The starting design is an 80-residue minibinder that lays its third helix across a putative peptidase M15 from a prokaryotic dsDNA virus, with some help from its first helix. No binding has been measured: every structure and outcome here comes from a predictive model.

Target: MMKYFDYSEFDQKGLKGSGKEFMNPDFLKLCDMLRERFGKPLKVNSGYRSEEYNKKIGGVSNSSHIKGLAADFAISSSADRWKFIKCCFELGITRIGIGNSFIHIDIDTDKTGKLIWDYYGSANKSKKK

Starting design: MSKAEKAYKELMEMGEKIMDKVENLQKNPSKEEIEELKKLIEEAQKEFDKQKEFLSEDHKFIIELYLMYGEVKLKRLEAQ

A model of the two together, with the target as the first chain:
């Protein structure tokens, strides 16, 4: 099905086969198209999460990862982040979360009004920058 | 509220308006509305250039992404 990813790259840690079973097929197709357009390897930091696992790691109760509609990719350089996000826009992906060393994307239609956001807390001044 | 927080909030609001306008235009294209989107992007760019000195690098990057989104979508809409 996918040209650039194995389904297992989207597995929840410790739950083999969960990526193939629970990830939305249309979302996975978008990830494959995104990888092709981006032109460089993309490491999946997080794909599917069970409700229990999501809660354990402090995820929000309505996380798109639980629905198999989200993935976090390891991307840290400014140039790669810019190119990756441009590719997202060109493919119609408009829900994008910006982390310190990763970018979250999702196609969760139950969530509206947030297109580009960050994971930086307002009280947490980043001295790393 | 700091200058940085105020600047970021105002620019984020402009970015959100750009996204809303694009979404509406994709559903109901109009040459008049496309020109309004272009003006909104230009206004947001001008305001960003004015206020970017007060923003952190991370916040500047986020605002630049909203502006890039607007430009990418505007080019696509103008080509239709």
């Amino acid at each position: 099905m996918m040209k650039y990813f194995d389904y297992s790259e989207f597995d929840q840690k410790g739950l083999k086969g969960s990526g193939k079973e629970f990830m939305n097929p249309d979302f996975l197709k978008l990830c494959d198209m995104l990888r092709e357009r981006f032109g460089k390897p993309l490491k999946v930091n997080s794909g599917y999460r069970s409700e229990e696992y999501n809660k354990k790691i402090g995820g929000v109760s309505n996380s798109s990862h639980i629905k198999g509609l989200a993935a976090d990719f390891a991307i840290s350089s400014s140039a790669d982040r810019w190119k990756f996000i441009k590719c997202c826009f060109e493919l119609g992906i408009t829900r994008i979360g910006i982390g310190n060393s990763f970018i979250h994307i999702d196609i969760d239609t139950d969530k509206t009004g947030k297109l580009i956001w960050d994971y930086y807390g307002s009280a947490n001044k980043s001295k790393k920058k | 509220m700091s200058k940085a927080e105020k600047a970021y909030k105002e620019l984020m609001e402009m970015g959100e308006k750009i996204m809303d306008k694009v979404e509406n235009l994709q559903k109901n294209p109009s040459k008049e509305e496309i020109e309004e989107l272009k003006k909104l992007i230009e206004e947001a760019q001008k305001e960003f250039d004015k206020q970017k000195e007060f923003l952190s690098e991370d916040h500047k990057f986020i605002i630049e992404l909203y502006l890039m989104y607007g430009e990418v979508k505007l080019k696509r809409l103008e080509a239709q």

On the binder's third helix, F61, L65 and M68 cover a largely hydrophobic target surface that includes W82, I85, F89, I98 and I116. Binder residues Y66, K73 and R76 hydrogen-bond to the target backbone at I116, F89 and E90, respectively. Each step edits the parent, the best binder so far, and is compared with it.

Are L65G and R76N together deleterious to binding?

Prediction: Yes, severely, and the model cannot place the binder with confidence. L65 lies against target W82, I85, I98 and I116. Glycine would empty that space and loosen the helix, while asparagine may not reach the target's E90 backbone. Either edit could contribute.

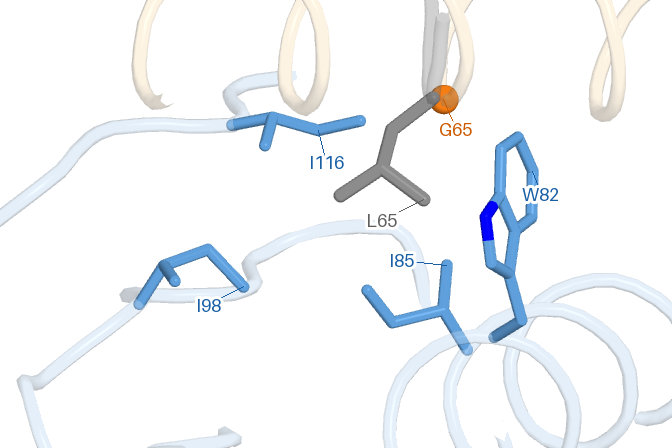
L65G beside target W82, I85, I98 and I116, with the old side chain gray, the new one orange and target residues blue. These views use one predicted model apiece and draw its polar contacts as dashes; the text goes by what most predictions agree on, which may be fewer bonds.

Is binding lower or higher after E64F and M68Q?

Prediction: Much lower, with no reliable pose. In the parent, E64 rests on target W82, and M68 spans target W82, I85, K86 and F89. Glutamine brings a polar amide to a greasy patch, and phenylalanine adds rigid bulk, but their effects cannot be separated.

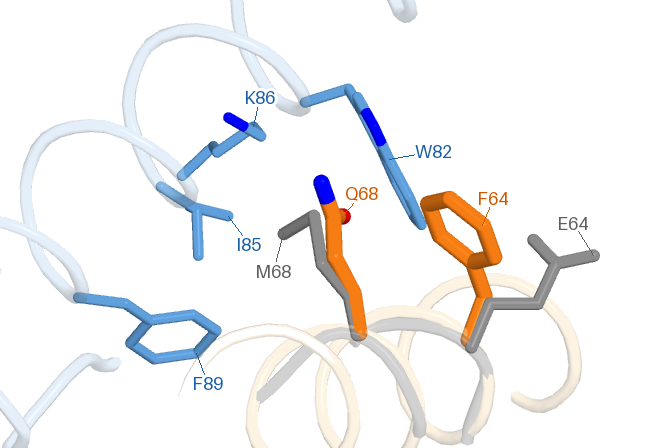
M68Q and E64F, laid onto the parent's pose, near target W82, I85, K86 and F89.

Is the variant with Y8F and Y69N worth pursuing?

Prediction: No, it binds far worse, and its placement is uncertain. On the first helix, Y8F removes the hydroxyl that bonds to target D118. On the third, Y69N trades a ring lying against target F89 and T94 for a short amide. Both losses may matter.

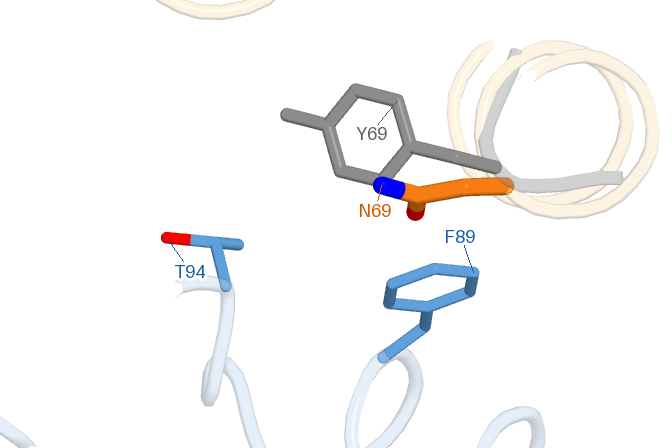
Y69N, laid onto the parent's pose, near target F89 and T94.

Would dropping F61A with I62L from the panel mean missing a better binder?

Prediction: No, binding declines steeply and no dependable pose emerges. F61 covers target R81, W82, I85 and I98, a surface that alanine is too small to fill. Leucine at 62 stays hydrophobic but may meet target I98 differently.

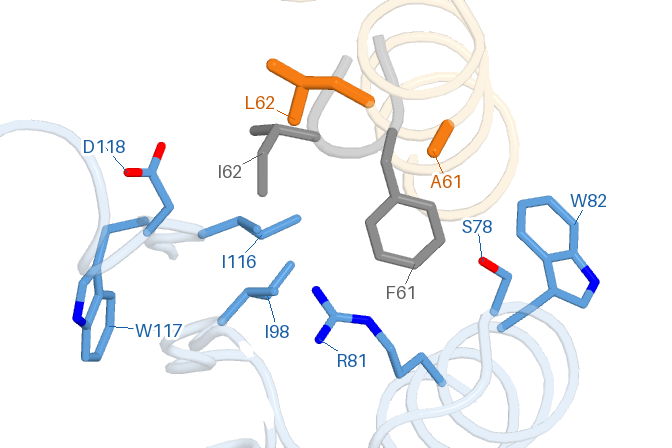
I62L and F61A among target R81, W82, I98 and I116.

Do F61L and I62T favour or disfavour binding?

Prediction: They strongly disfavour it, again leaving the pose unresolved. Leucine lacks the flat ring that F61 presents to target W82, and threonine puts a hydroxyl where I62 meets target I98. Ring shape, hydrophobic cover or both may count here.

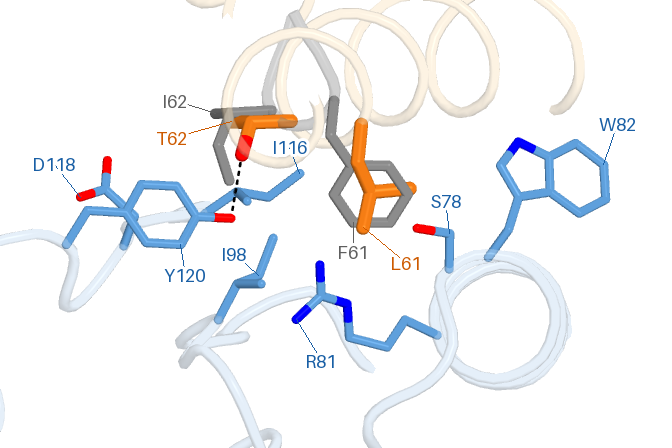
F61L and I62T among target R81, W82, I98 and Y120.

What are L65I and M68I likely to do to binding?

Prediction: Diminish it greatly, with no trustworthy arrangement of the complex. Both parent residues touch target W82 and I85. Isoleucine is hydrophobic too, but it branches next to the backbone, which suggests that shape matters along with greasiness.

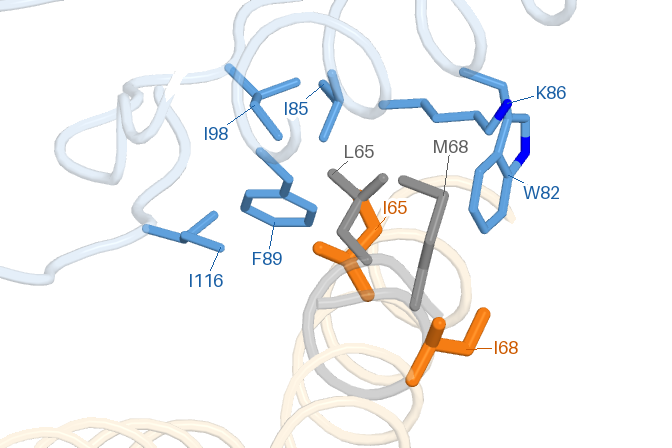
L65I and M68I against target W82, I85, F89 and I98.

Is the pair M68F and Y69R deleterious to binding?

Prediction: Yes, plainly, and the binder's position is in doubt. M68 and Y69 both lean on target F89. A stiff ring may fit less well than flexible methionine, and arginine brings charge where tyrosine offers an aromatic face. The unedited starting design remains the parent.

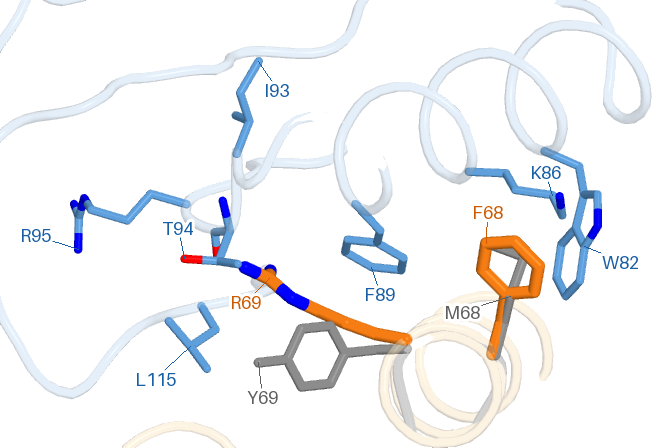
Y69R and M68F, laid onto the parent's pose, near target W82, K86, F89 and T94.

Is binding lower or higher after D58N and F61Y?

Prediction: Higher, and both edits carry forward. N58 touches target Y120 as aspartate does, but without the charge. Y61 keeps a ring on target W82 and I98, though it no longer engages R81 or I85. Removing a negative charge near target D118 might help, but no new contact accounts for the gain, and neither edit can claim it alone.

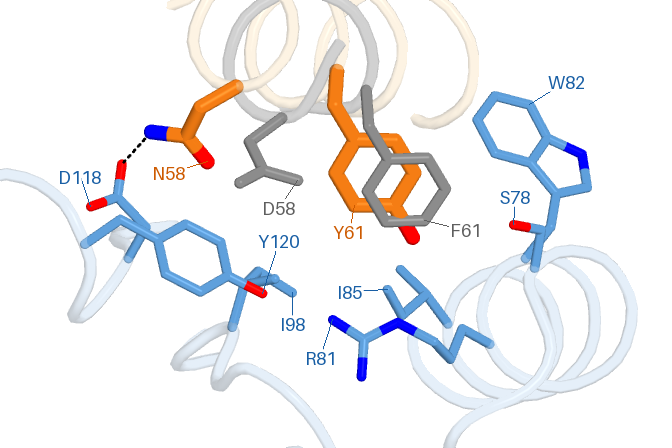
F61Y and D58N near target R81, W82, I98, D118 and Y120.

Is the variant with V72A and K73A worth pursuing?

Prediction: No, it binds much worse, and the model finds no convincing pose. V72 sits against target K86 and E90, while K73 bonds to the target's F89 backbone. Alanines shrink the first contact and cannot supply that side-chain bond, probably loosening this end of the helix.

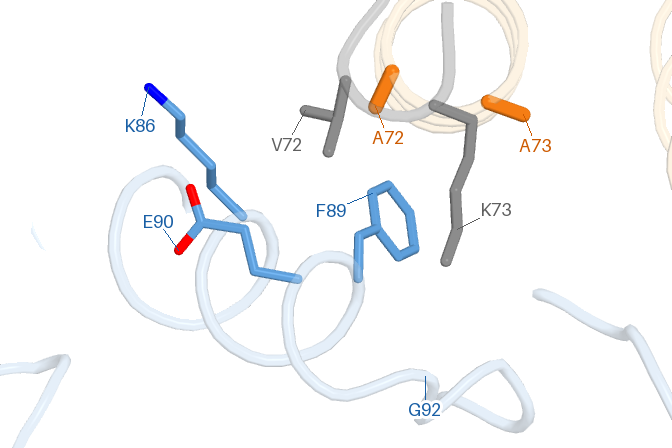
V72A and K73A beside target K86, F89, E90 and G92.

Would leaving out H59K with E64M mean missing a better binder?

Prediction: Yes, it binds better, and it becomes the parent. Neither histidine nor lysine at 59 holds a steady contact with the target. Methionine at 64 rests on target W82, as glutamate does. The pair makes the binder more positive, but the contacts leave the improvement unexplained.

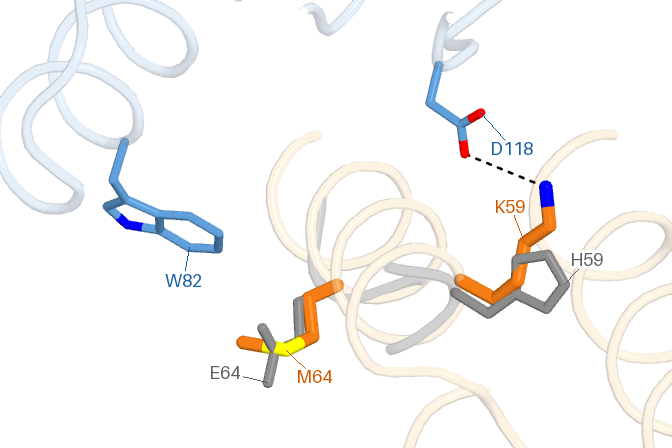
E64M and H59K, with target W82 and D118.

Does R76M favour or disfavour binding?

Prediction: It favours binding and is kept. In this parent, R76 only grazes target E90, and methionine does the same. This lone edit shows that arginine is dispensable here, although the contacts do not reveal why an uncharged side chain does better.

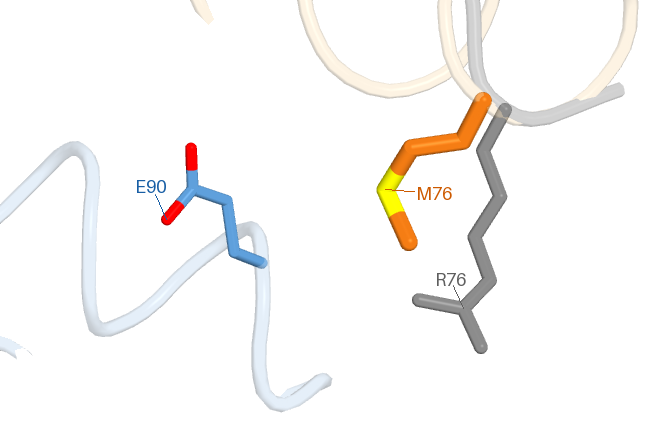
R76M beside target E90.

What are M12L and M64E likely to do to binding?

Prediction: Enhance it, so both pass into the parent. On the first helix, M12 brushes target I116, whereas leucine has no lasting target contact. Position 64 returns to glutamate and still lies on target W82. Leucine might settle the binder's own core, but that is conjecture. Since 64 changes in both directions within improving pairs, neither residue there is shown to be superior.

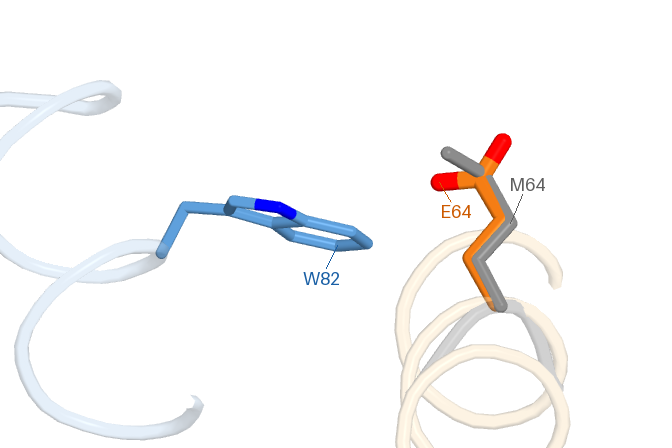
M64E beside target W82.

Are Y61E and I63M together deleterious to binding?

Prediction: Yes, heavily. E61 gains a salt bridge with target R81 but gives up tyrosine's contacts with target W82 and I98. Position 63 stays clear of the target with either residue. The likeliest reading is that an ion pair cannot replace the ring, though I63M could also affect the fold.

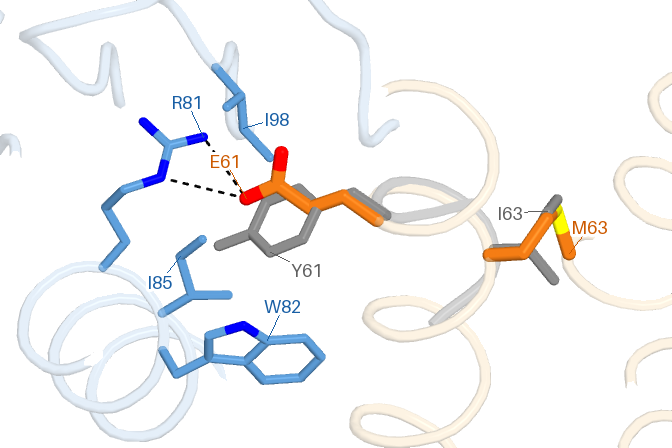
Y61E and I63M, with target R81, W82, I85 and I98.

Is binding lower or higher after I62A and K73A?

Prediction: Far lower, with no credible pose. I62 now nestles against target I98 and W117, and K73 still bonds to the target's F89 backbone. Alanines would weaken the grip at two distant points. Both steps containing K73A fare badly, but each includes another edit.

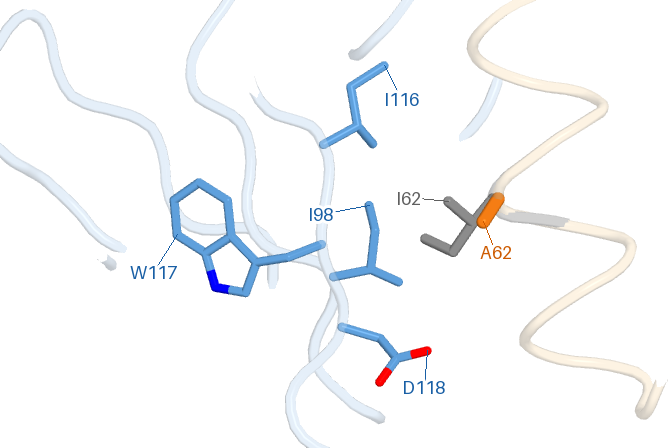
I62A, laid onto the parent's pose, near target I98, I116, W117 and D118.

Is the V72L variant worth pursuing?

Prediction: No, it binds worse. Leucine keeps valine's contacts with target K86 and E90 and also reaches F89. Touching more of the target is no guarantee of a better fit, and the larger side chain may crowd a space that suits valine.

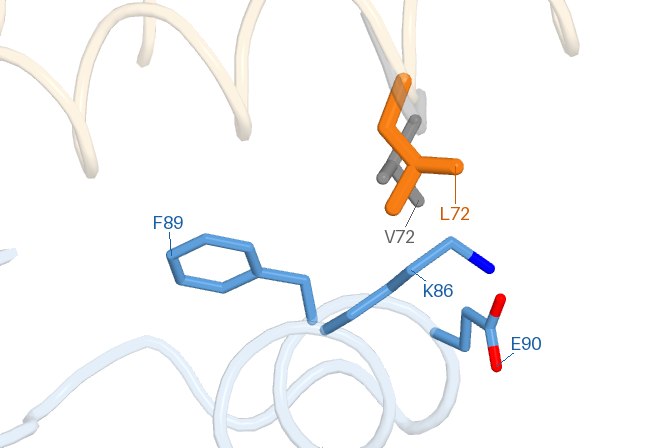
V72L against target K86, F89 and E90.

Would setting Y66F aside mean missing a better binder?

Prediction: No, binding falls sharply. Phenylalanine still lies against target I116, but the hydrogen bond to that residue's backbone is gone. Only a hydroxyl differs, so this is good evidence that the bond matters, perhaps by satisfying a polar group on the target's strand that the interface shields from water.

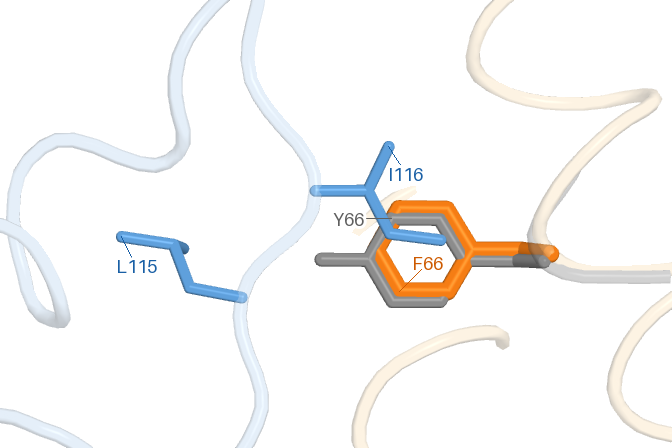
Y66F beside target L115 and I116.

Do Y69L and K73I favour or disfavour binding?

Prediction: They disfavour it markedly, and the pose becomes unreliable. Leucine replaces the ring lying on target F89 and T94, and isoleucine cannot make lysine's bond to the target's F89 backbone. Hydrophobic bulk alone appears insufficient for this pair of positions.

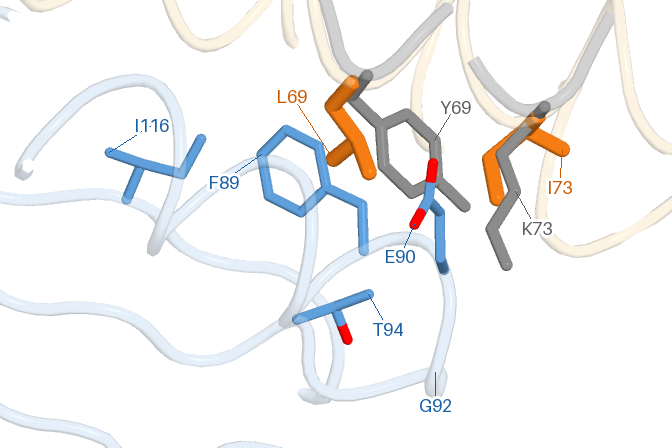
Y69L and K73I near target F89, E90, G92 and T94.

What is M68G likely to do to binding?

Prediction: Diminish it clearly. Methionine spans target W82, I85, K86 and F89, while glycine only skims W82 and F89. Binder Y61 and E64 also lose their hold on target W82, although binder M76 settles against target E90. M68 therefore seems to help seat its neighbours as well as fill its own space.

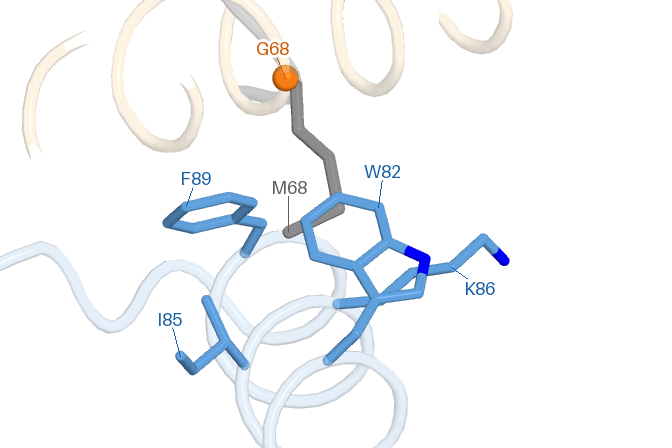
M68G against target W82, I85, K86 and F89.

The best design is the parent formed at the M12L and M64E step. It differs from the start by M12L, D58N, H59K, F61Y and R76M, and is predicted to bind far better, with a confidently modelled interface.

Final design: MSKAEKAYKELLEMGEKIMDKVENLQKNPSKEEIEELKKLIEEAQKEFDKQKEFLSENKKYIIELYLMYGEVKLKMLEAQ

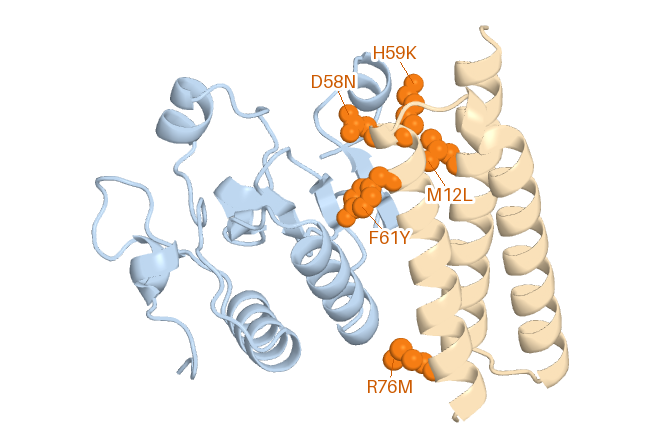
The final complex, with the target pale blue, the binder pale orange and side chains that differ from the start as orange spheres.

For this target, the predictions favour a helix with closely fitted hydrophobic side chains and polar links to the target backbone. The binder does best with an aromatic ring at 61 over target W82 and I98, isoleucine at 62, leucine at 65, flexible methionine at 68, tyrosine at 69 against target F89, and compact valine at 72. It also keeps the hydroxyl of Y66 for the target's I116 backbone and the amine of K73 for its F89 backbone. The evidence is most direct for Y66, M68 and V72, since the others change only in pairs.

Around the edges, the predictions favour binder methionine over arginine at 76 and accommodate N58, K59 and either glutamate or methionine at 64. In the final model, the binder's first helix adds M19 against target T94 and K114, and salt bridges from D20 and E23 to target K114, though no step tests these. The changes to avoid, on these predictions, are hollowing out the hydrophobic centre, putting charge in place of its rings, enlarging position 72 and giving up the bonds to the target backbone.